# A minibinder on the helical face of a RelE/ParE toxin

The binder covered a mostly helical surface and an adjoining loop on a type II toxin-antitoxin system RelE/ParE family toxin from Pseudomonadota. Nonpolar side chains lay among charged ones there, facing two helices of the 81-residue binder. All structures and effects on binding came from computational prediction, not measurement.

Target sequence: MRWLTGSAVPEPEWKAPAIADLMAIVDHISDDNPNAALTLVEDIRRKVAQLPANPRRGRNGRAEGTRELVVHHNYIVVYAVDAAQVIVLRVLHAAQMWP

Starting binder: QEEKEKKERKRRRYELIVRVFSIVLSLWFTYLREEGGVISFSPDGRLRIESDDLSEELKELFQRYWRKYLEALRKLKELEQ

In silico complex, binder last:
């Protein structure tokens, strides 16, 4: 049995505004197409979970100190990296103005 | 008959909605626990959220989506009978 001492890389931290963004997006899509909403939320969760292994995978973000990960060509996860911790800040539609 | 097929399509729809909301509500519960928030359930099914770090606006938003989740569960239960 292999012994593991804690996590080598912390799990991503989701800030409350990012969770609120995600809920509003999937709530809206679920009205018309719950399968599409499920596919989207699962893909976003999976791609965010992969960021600790490659934190600079996203492009430089519009806001200072942020990075952006494109998901499904029209959604953007805005995140930062602080002391090896990935911090998810916002989830935006790609055409959405932000900041 | 046609009515049974309609009922089954609606049941599947609510099942998917419940899955979607449960994923995002799980992120809220994790956030609250990591920030030291306290969550309890009142007898009427409402969440009580005690957190110094969440604004009242965000607590109300979380409560609204919790209620939508419970409504979807209720509709799913009705369609399973």
């Amino acid at each position: 049995m292999r012994w593991l001492t804690g996590s080598a890389v912390p799990e991503p931290e989701w800030k409350a505004p990012a969770i609120a963004d995600l809920m509003a997006i999937v709530d809206h899509i679920s009205d018309d197409n719950p399968n599409a909403a499920l596919t989207l939320v699962e893909d976003i969760r999976r791609k965010v979970a992969q960021l600790p292994a490659n934190p600079r995978r996203g492009r430089n973000g519009r806001a200072e100190g942020t990075r952006e990960l494109v998901v499904h060509h029209n959604y953007i996860v805005v995140y930062a990296v602080d002391a090896a911790q990935v911090i998810v800040l916002r989830v935006l539609h790609a055409a959405q103005m932000w900041p | 008959q046609e009515e049974k097929e309609k009922k089954e399509r609606k049941r599947r729809r609510y099942e998917l909605i419940v899955r979607v909301f449960s994923i995002v509500l799980s992120l809220w519960f994790t956030y609250l626990r990591e920030e030291g928030g306290v969550i309890s359930f009142s007898p009427d099914g409402r969440l009580r959220i005690e957190s110094d770090d969440l604004s009242e606006e965000l607590k109300e938003l979380f409560q609204r989506y919790w209620r939508k989740y419970l409504e979807a569960l209720r509709k799913l239960k009705e369609l399973e009978q």

Each variant was compared with the parent sequence, the best design up to that point. Below, residues belong to the binder unless marked as the target's.

## The rim and the target's loop

The first variant had glutamine in place of Leu16 (against target Pro34 and Asn35), valine in place of Ile23 (against target Val41 and Arg45), arginine in place of Glu35 (near target Glu13) and alanine in place of Lys68 (salt-bridged to target Asp27). Introducing these substitutions sharply lowered predicted affinity. Gln16 hydrogen-bonded to the backbone of target Asn35, and Arg35 paired with target Glu13 but approached the like charge of target Lys15. Losing the Lys68 bridge and some nonpolar surface may have outweighed the new bonds.

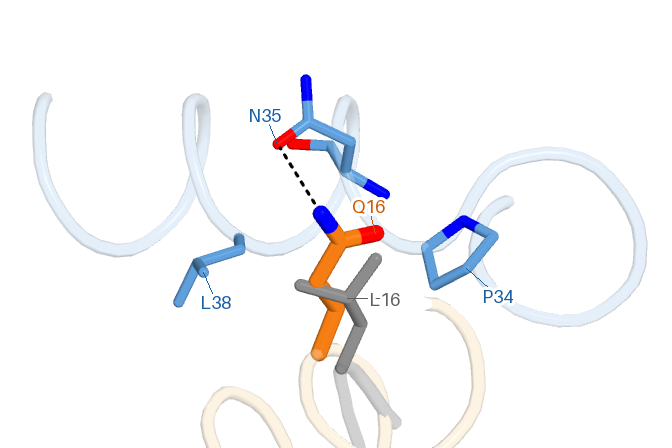
Glutamine (orange, new) in place of Leu16 (gray, old), with target Pro34, Asn35 and Leu38 (blue). Here and below, any dashes link polar atoms that lie close in one sampled model; the text goes by what most predictions agree on, which may be fewer bonds.

Next came phenylalanine in place of both Leu16 and Ile17, which touched target Pro34, with tyrosine in place of Trp28 and tryptophan in place of Tyr31, both originally against target Ala16 and Ile19. With these, modelled affinity fell steeply. The phenylalanines reached additional residues and Trp31 kept its partners, while Tyr28 traded target Ala16 and Ala20 for target Met23. The contacts did not explain so large a drop.

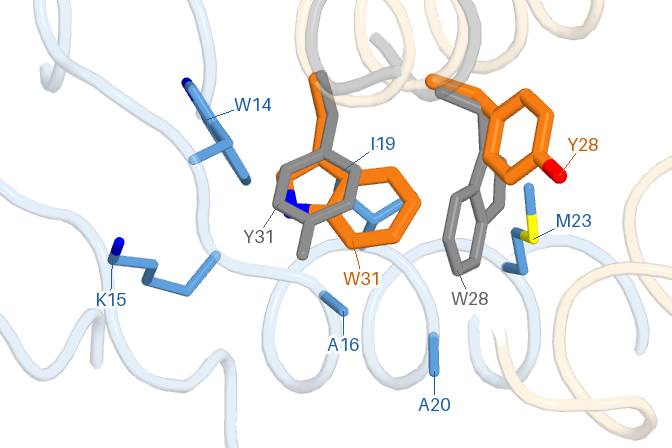
Tryptophan in place of Tyr31 and tyrosine in place of Trp28, with target Ala16, Ile19 and Met23.

Another variant put glutamine in place of Tyr31 (against target Lys15, Ala16 and Ile19) and phenylalanine in place of Tyr65 (against target Met23 and Asp27). The predicted direction for binding was upward, and this became the parent sequence. Gln31 hydrogen-bonded to the backbone of target Trp14, and Phe65 lay against target Met23 and Val26. An amide suits exposed backbone and a phenyl ring suits nonpolar neighbors, so either could have helped.

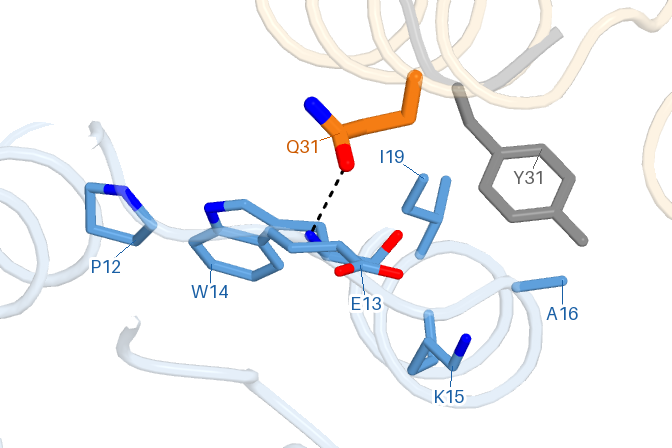
Glutamine in place of Tyr31, with target Glu13, Trp14 and Ile19.

## The central patch and its flanks

Isoleucine went in place of both Phe21 (against target Val26) and Trp28 (against target Ile19 and Met23), glutamate in place of Ser26 (no steady contact), and arginine in place of Phe62 (against target Ile19, Ala20 and Met23). Introducing them greatly reduced computed affinity. Ile28 kept its partners, but Ile21 lost contact, Glu26 only grazed target Arg45, and Arg62 scarcely reached target Met23. Stripping aromatic cover from this patch probably hurt.

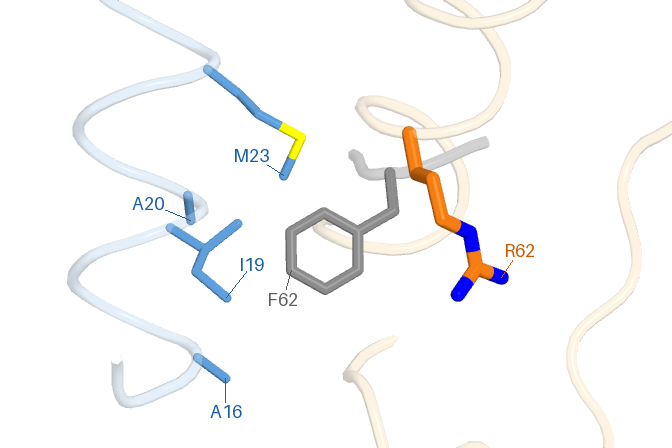
Arginine in place of Phe62, with target Ile19, Ala20 and Met23.

The next variant had arginine in place of Val24, phenylalanine in place of Leu61 and leucine in place of Phe65, all formerly touching target Met23, plus lysine in place of Leu27, which touched target Trp14. With these, expected affinity fell sharply. The binder adopted a different pose, with Arg24 bridging to target Glu42 and Lys27 making no steady contact. Charges were probably hard to bury in the original arrangement.

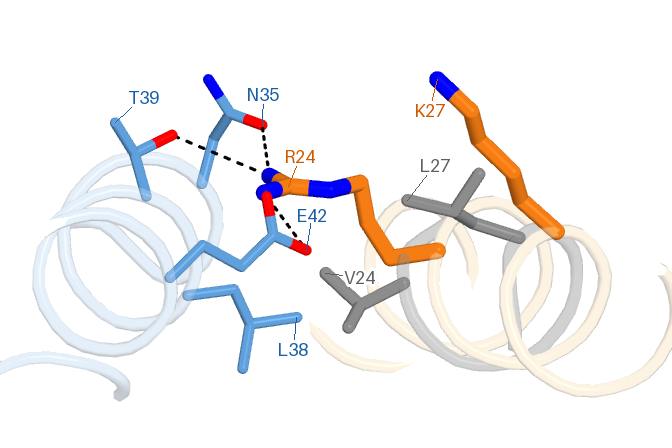
Arginine in place of Val24 and lysine in place of Leu27, the old binder overlaid on the new pose, with target Asn35, Leu38, Thr39 and Glu42.

Valine in place of Ile17 (against target Pro34) accompanied phenylalanine in place of Ile23 (against target Val41 and Arg45). Predicted binding moved downward. Both kept their partners, but Val20 and Val24 lost target Val41, suggesting that the ring held its neighbors away.

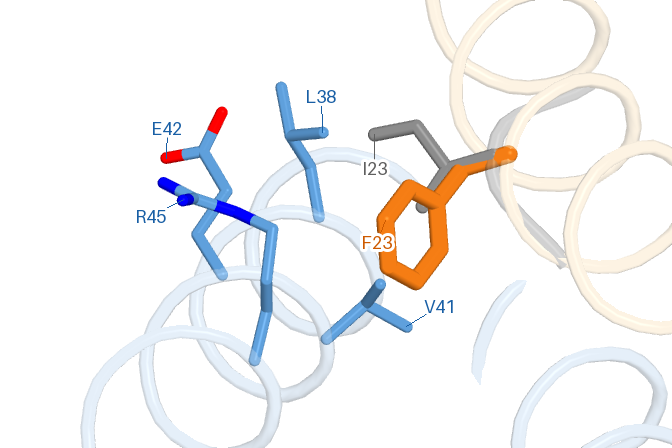
Phenylalanine in place of Ile23, with target Val41 and Arg45.

Tyrosine went in place of Arg13, which hydrogen-bonded to the backbone of target Asp31, and leucine in place of Phe21, which touched target Val26. Introducing the pair lowered modelled affinity. Tyr13 preserved the hydrogen bond, whereas Leu21 hardly reached its partner. Shorter reach, or the loss of a positive charge beside acidic residues, may have been responsible.

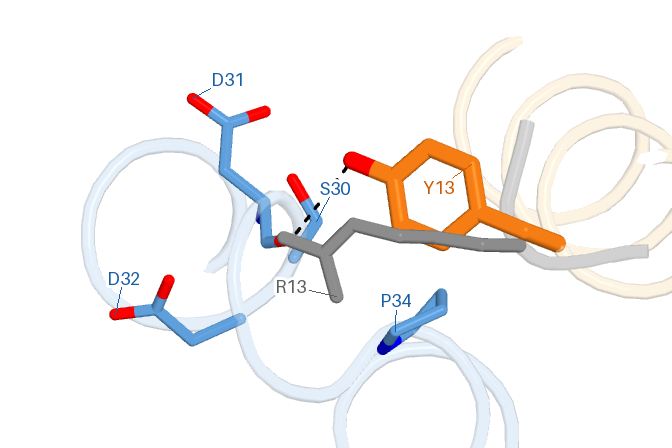
Tyrosine in place of Arg13, with target Asp31, Asp32 and Pro34.

## Around target Trp14 and Leu38

Tyrosine in place of Leu27 came with arginine in place of Gln31, both original residues touching target Trp14. With these, predicted affinity fell. Tyr27 added target Ile19 and Leu22. Arg31 kept the backbone hydrogen bond but sat near target Lys15, a plausible source of repulsion.

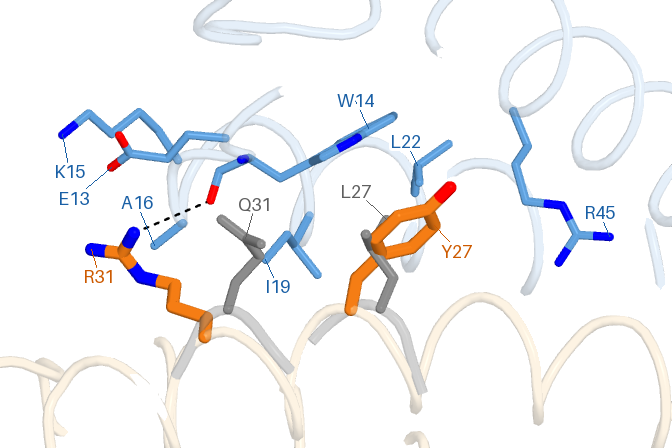
Arginine in place of Gln31 and tyrosine in place of Leu27, with target Trp14, Lys15, Ile19 and Leu22.

One variant combined leucine in place of Arg13 (bonded to target Asp31), tyrosine in place of Arg19 (against target Leu38), leucine in place of Ile23 (against target Val41 and Arg45) and methionine in place of Phe65 (against target Met23 and Val26). The computed direction for binding was steeply downward. No reliable binding arrangement emerged, leaving no contacts to interpret, though removing both arginines from an acidic neighborhood could have mattered.

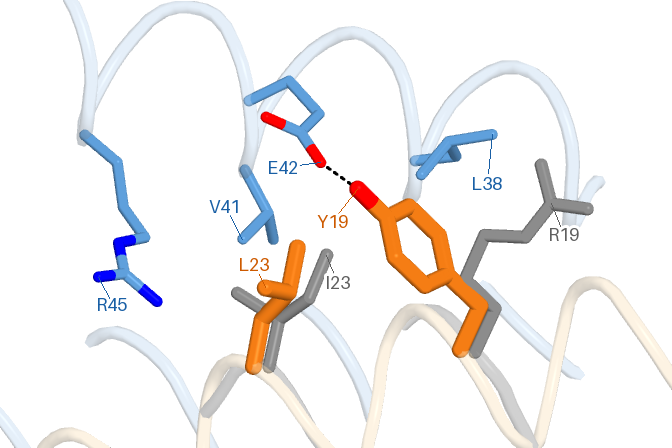
Leucine in place of Ile23 and tyrosine in place of Arg19, with target Leu38, Val41, Glu42 and Arg45.

Isoleucine in place of Leu27 (against target Trp14) was paired with tyrosine in place of Trp66 (no steady contact). Introducing them left predicted affinity about the same, and the parent sequence stayed. Ile27 added target Ile19, while Tyr66 still lacked a partner. Position 27 apparently accepted either aliphatic shape.

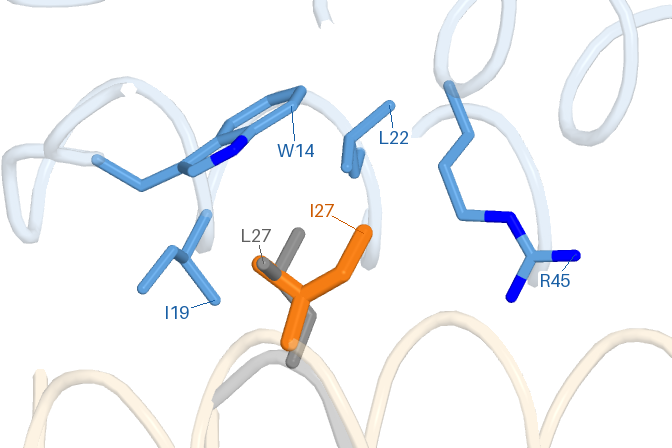
Isoleucine in place of Leu27, with target Trp14 and Ile19.

Isoleucine in place of Leu27 returned alongside alanine in place of Val20 (against target Val26, Ala37, Leu38 and Val41), leucine in place of Trp28 (against target Ile19 and Met23) and lysine in place of Glu34 (no steady contact). With these, modelled affinity rose, and all four entered the parent sequence. Lys34 formed a salt bridge with target Glu11 and a hydrogen bond to the backbone of target Pro12. Ala20 retained target Ala37 and Leu38, and Leu28 kept its predecessor's partners. The new charge pair or a closer fit from smaller side chains could explain the gain, but neither was tested alone.

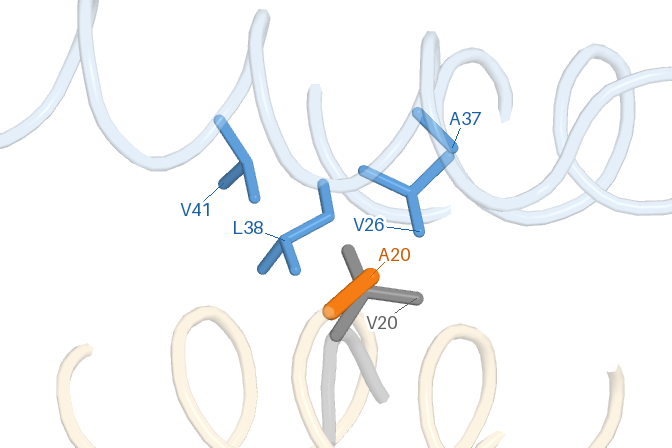
Alanine in place of Val20, with target Val26, Ala37, Leu38 and Val41.

## Around target Met23 and Ile19

Isoleucine went in place of Glu35 (near target Glu13) and alanine in place of Phe65 (against target Met23). Expected binding shifted downward. The like-charge pairing disappeared and Ala65 still touched the methionine, but a methyl group probably covered it less well than a ring.

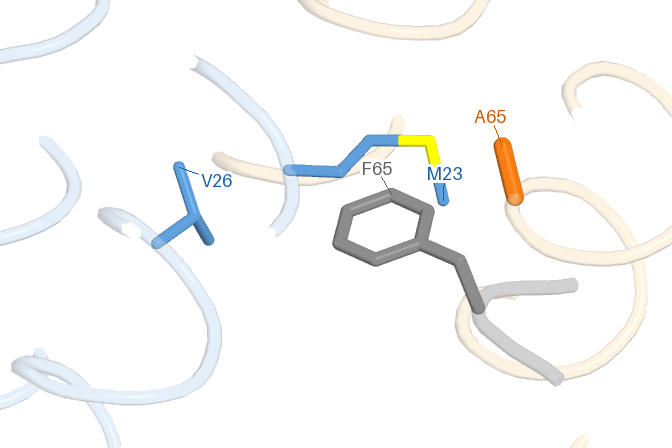
Alanine in place of Phe65, with target Met23 and Val26.

Glutamate went in place of both Arg13 and Gln31, which bonded to the backbones of target Asp31 and Trp14 respectively. Methionine in place of Phe62 (against target Ala16, Ala20 and Met23) and isoleucine in place of Leu70 (no steady contact) completed the variant. Introducing these lowered computed affinity. Glu31 kept its contacts, but Glu13 lost its hydrogen bond and Met62 lost both target alanines, making those the likelier causes.

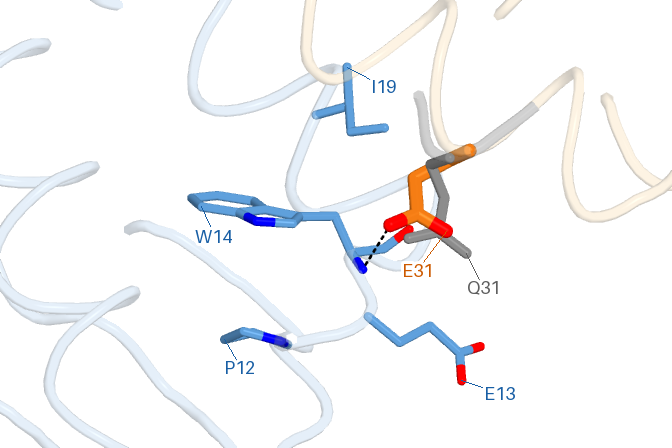
Glutamate in place of Gln31, with target Glu13, Trp14 and Ile19.

Tryptophan in place of Leu28 (against target Ile19 and Met23) came with valine in place of Phe65 (against target Met23). With these, predicted affinity fell. Both kept their partners, so the contacts offered no clear explanation.

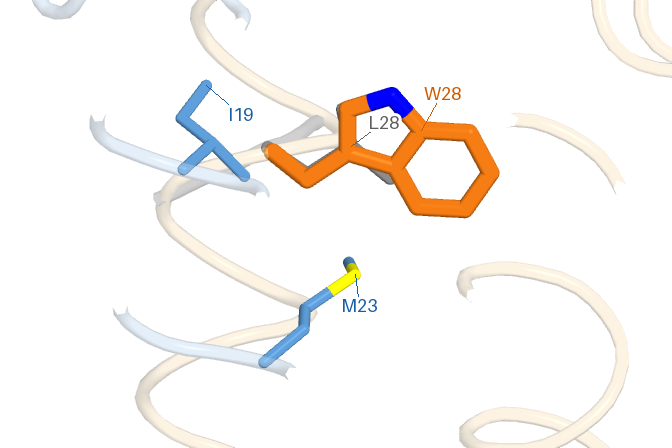
Tryptophan in place of Leu28, with target Ile19 and Met23.

Next were glutamate in place of Arg13 and leucine in place of Gln31, both originally backbone-bonding residues, with glycine in place of Leu28 and alanine in place of Leu61, both originally against target Met23. The modelled direction for binding was downward. Both hydrogen bonds vanished, and Gly28 and Ala61 only brushed the target. These losses probably added up, and glycine may also have loosened the helix.

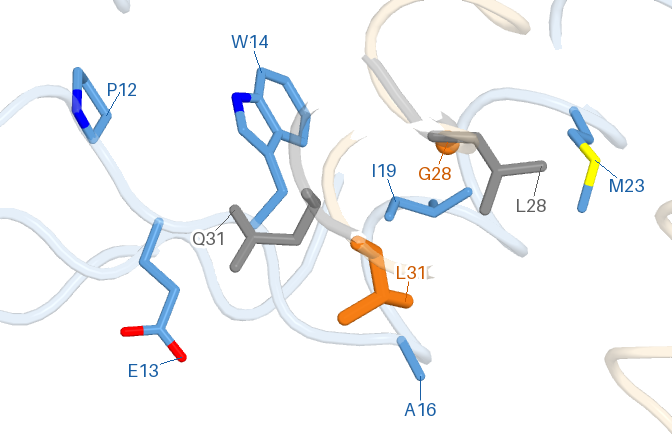
Leucine in place of Gln31 and glycine in place of Leu28, with target Trp14, Ala16, Ile19 and Met23.

## Along the binder's first helix

Tryptophan in place of Ala20 (against target Ala37 and Leu38) accompanied leucine in place of Lys34 (bonded to target Glu11 and Pro12). Introducing them sharply lowered predicted affinity. Trp20 touched more residues and hydrogen-bonded to target Ser30, but Ile17 and Phe21 lost their partners, and Leu34 formed neither of lysine's bonds. Crowding and the missing salt bridge were both plausible causes.

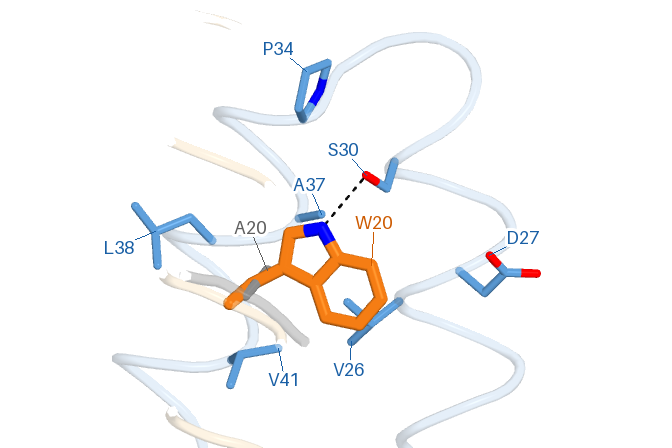
Tryptophan in place of Ala20, with target Val26, Asp27, Ser30, Ala37 and Leu38.

Proline went in place of Ile17 (against target Pro34), aspartate in place of both Ile23 (against target Val41, Glu42 and Arg45) and Glu35 (near target Glu13), and methionine in place of Phe62 (against target Ala16, Ala20 and Met23). With these, computed affinity fell. Asp23 bridged to target Arg45 but neighbored target Glu42, and Met62 again missed the alanines. Proline may also have strained the helix.

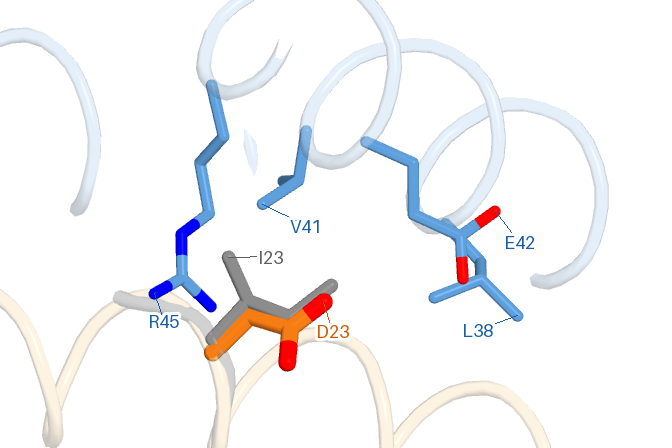
Aspartate in place of Ile23, with target Val41, Glu42 and Arg45.

Methionine in place of Leu28 (against target Ile19 and Met23) was combined with glutamate in place of Gln31 (bonded to target Trp14). Predicted binding moved in neither direction appreciably, and the parent sequence stayed. Both retained their contacts, suggesting that glutamate here was not the main cause of the earlier decline.

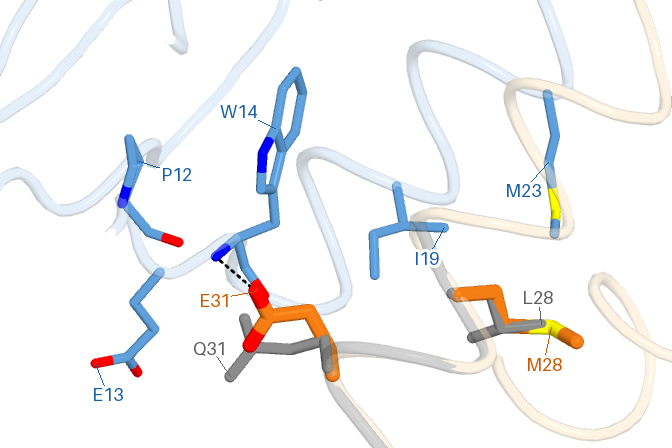
Glutamate in place of Gln31 and methionine in place of Leu28, with target Trp14, Ile19 and Met23.

## What this surface asked of a binder

The best design carried Ala20, Ile27, Leu28, Gln31, Lys34 and Phe65. It had a confidently modelled interface and was predicted to bind better than the start.

Final binder: QEEKEKKERKRRRYELIVRAFSIVLSILFTQLRKEGGVISFSPDGRLRIESDDLSEELKELFQRFWRKYLEALRKLKELEQ

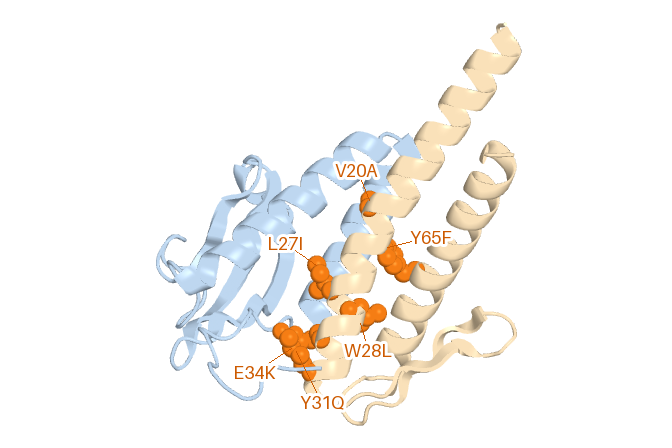
The final complex, with the target pale blue, the binder pale orange and side chains differing from the start as orange spheres.

Because substitutions came in groups, preferences at individual positions remained inferences. The predictions favored a nonpolar center: Val24, Ile27, Leu28 and Leu61 over the patch formed by target Trp14, Ile19 and Met23, with phenylalanine at 21, 62 and 65. Leucine also served at 27, and methionine at 28. Toward target Leu38 and Val41, they favored a small residue at 20 and isoleucine at 23.

At the rim, they favored glutamine or glutamate at 31 for the backbone of target Trp14, Lys34 for target Glu11, Arg13 for the backbone of target Asp31, Arg19 near target Glu42 and Lys68 for target Asp27. They disfavored variants that put charges in the nonpolar center, large rings at 20 or 23, arginine beside target Lys15, or smaller side chains in place of the phenylalanines.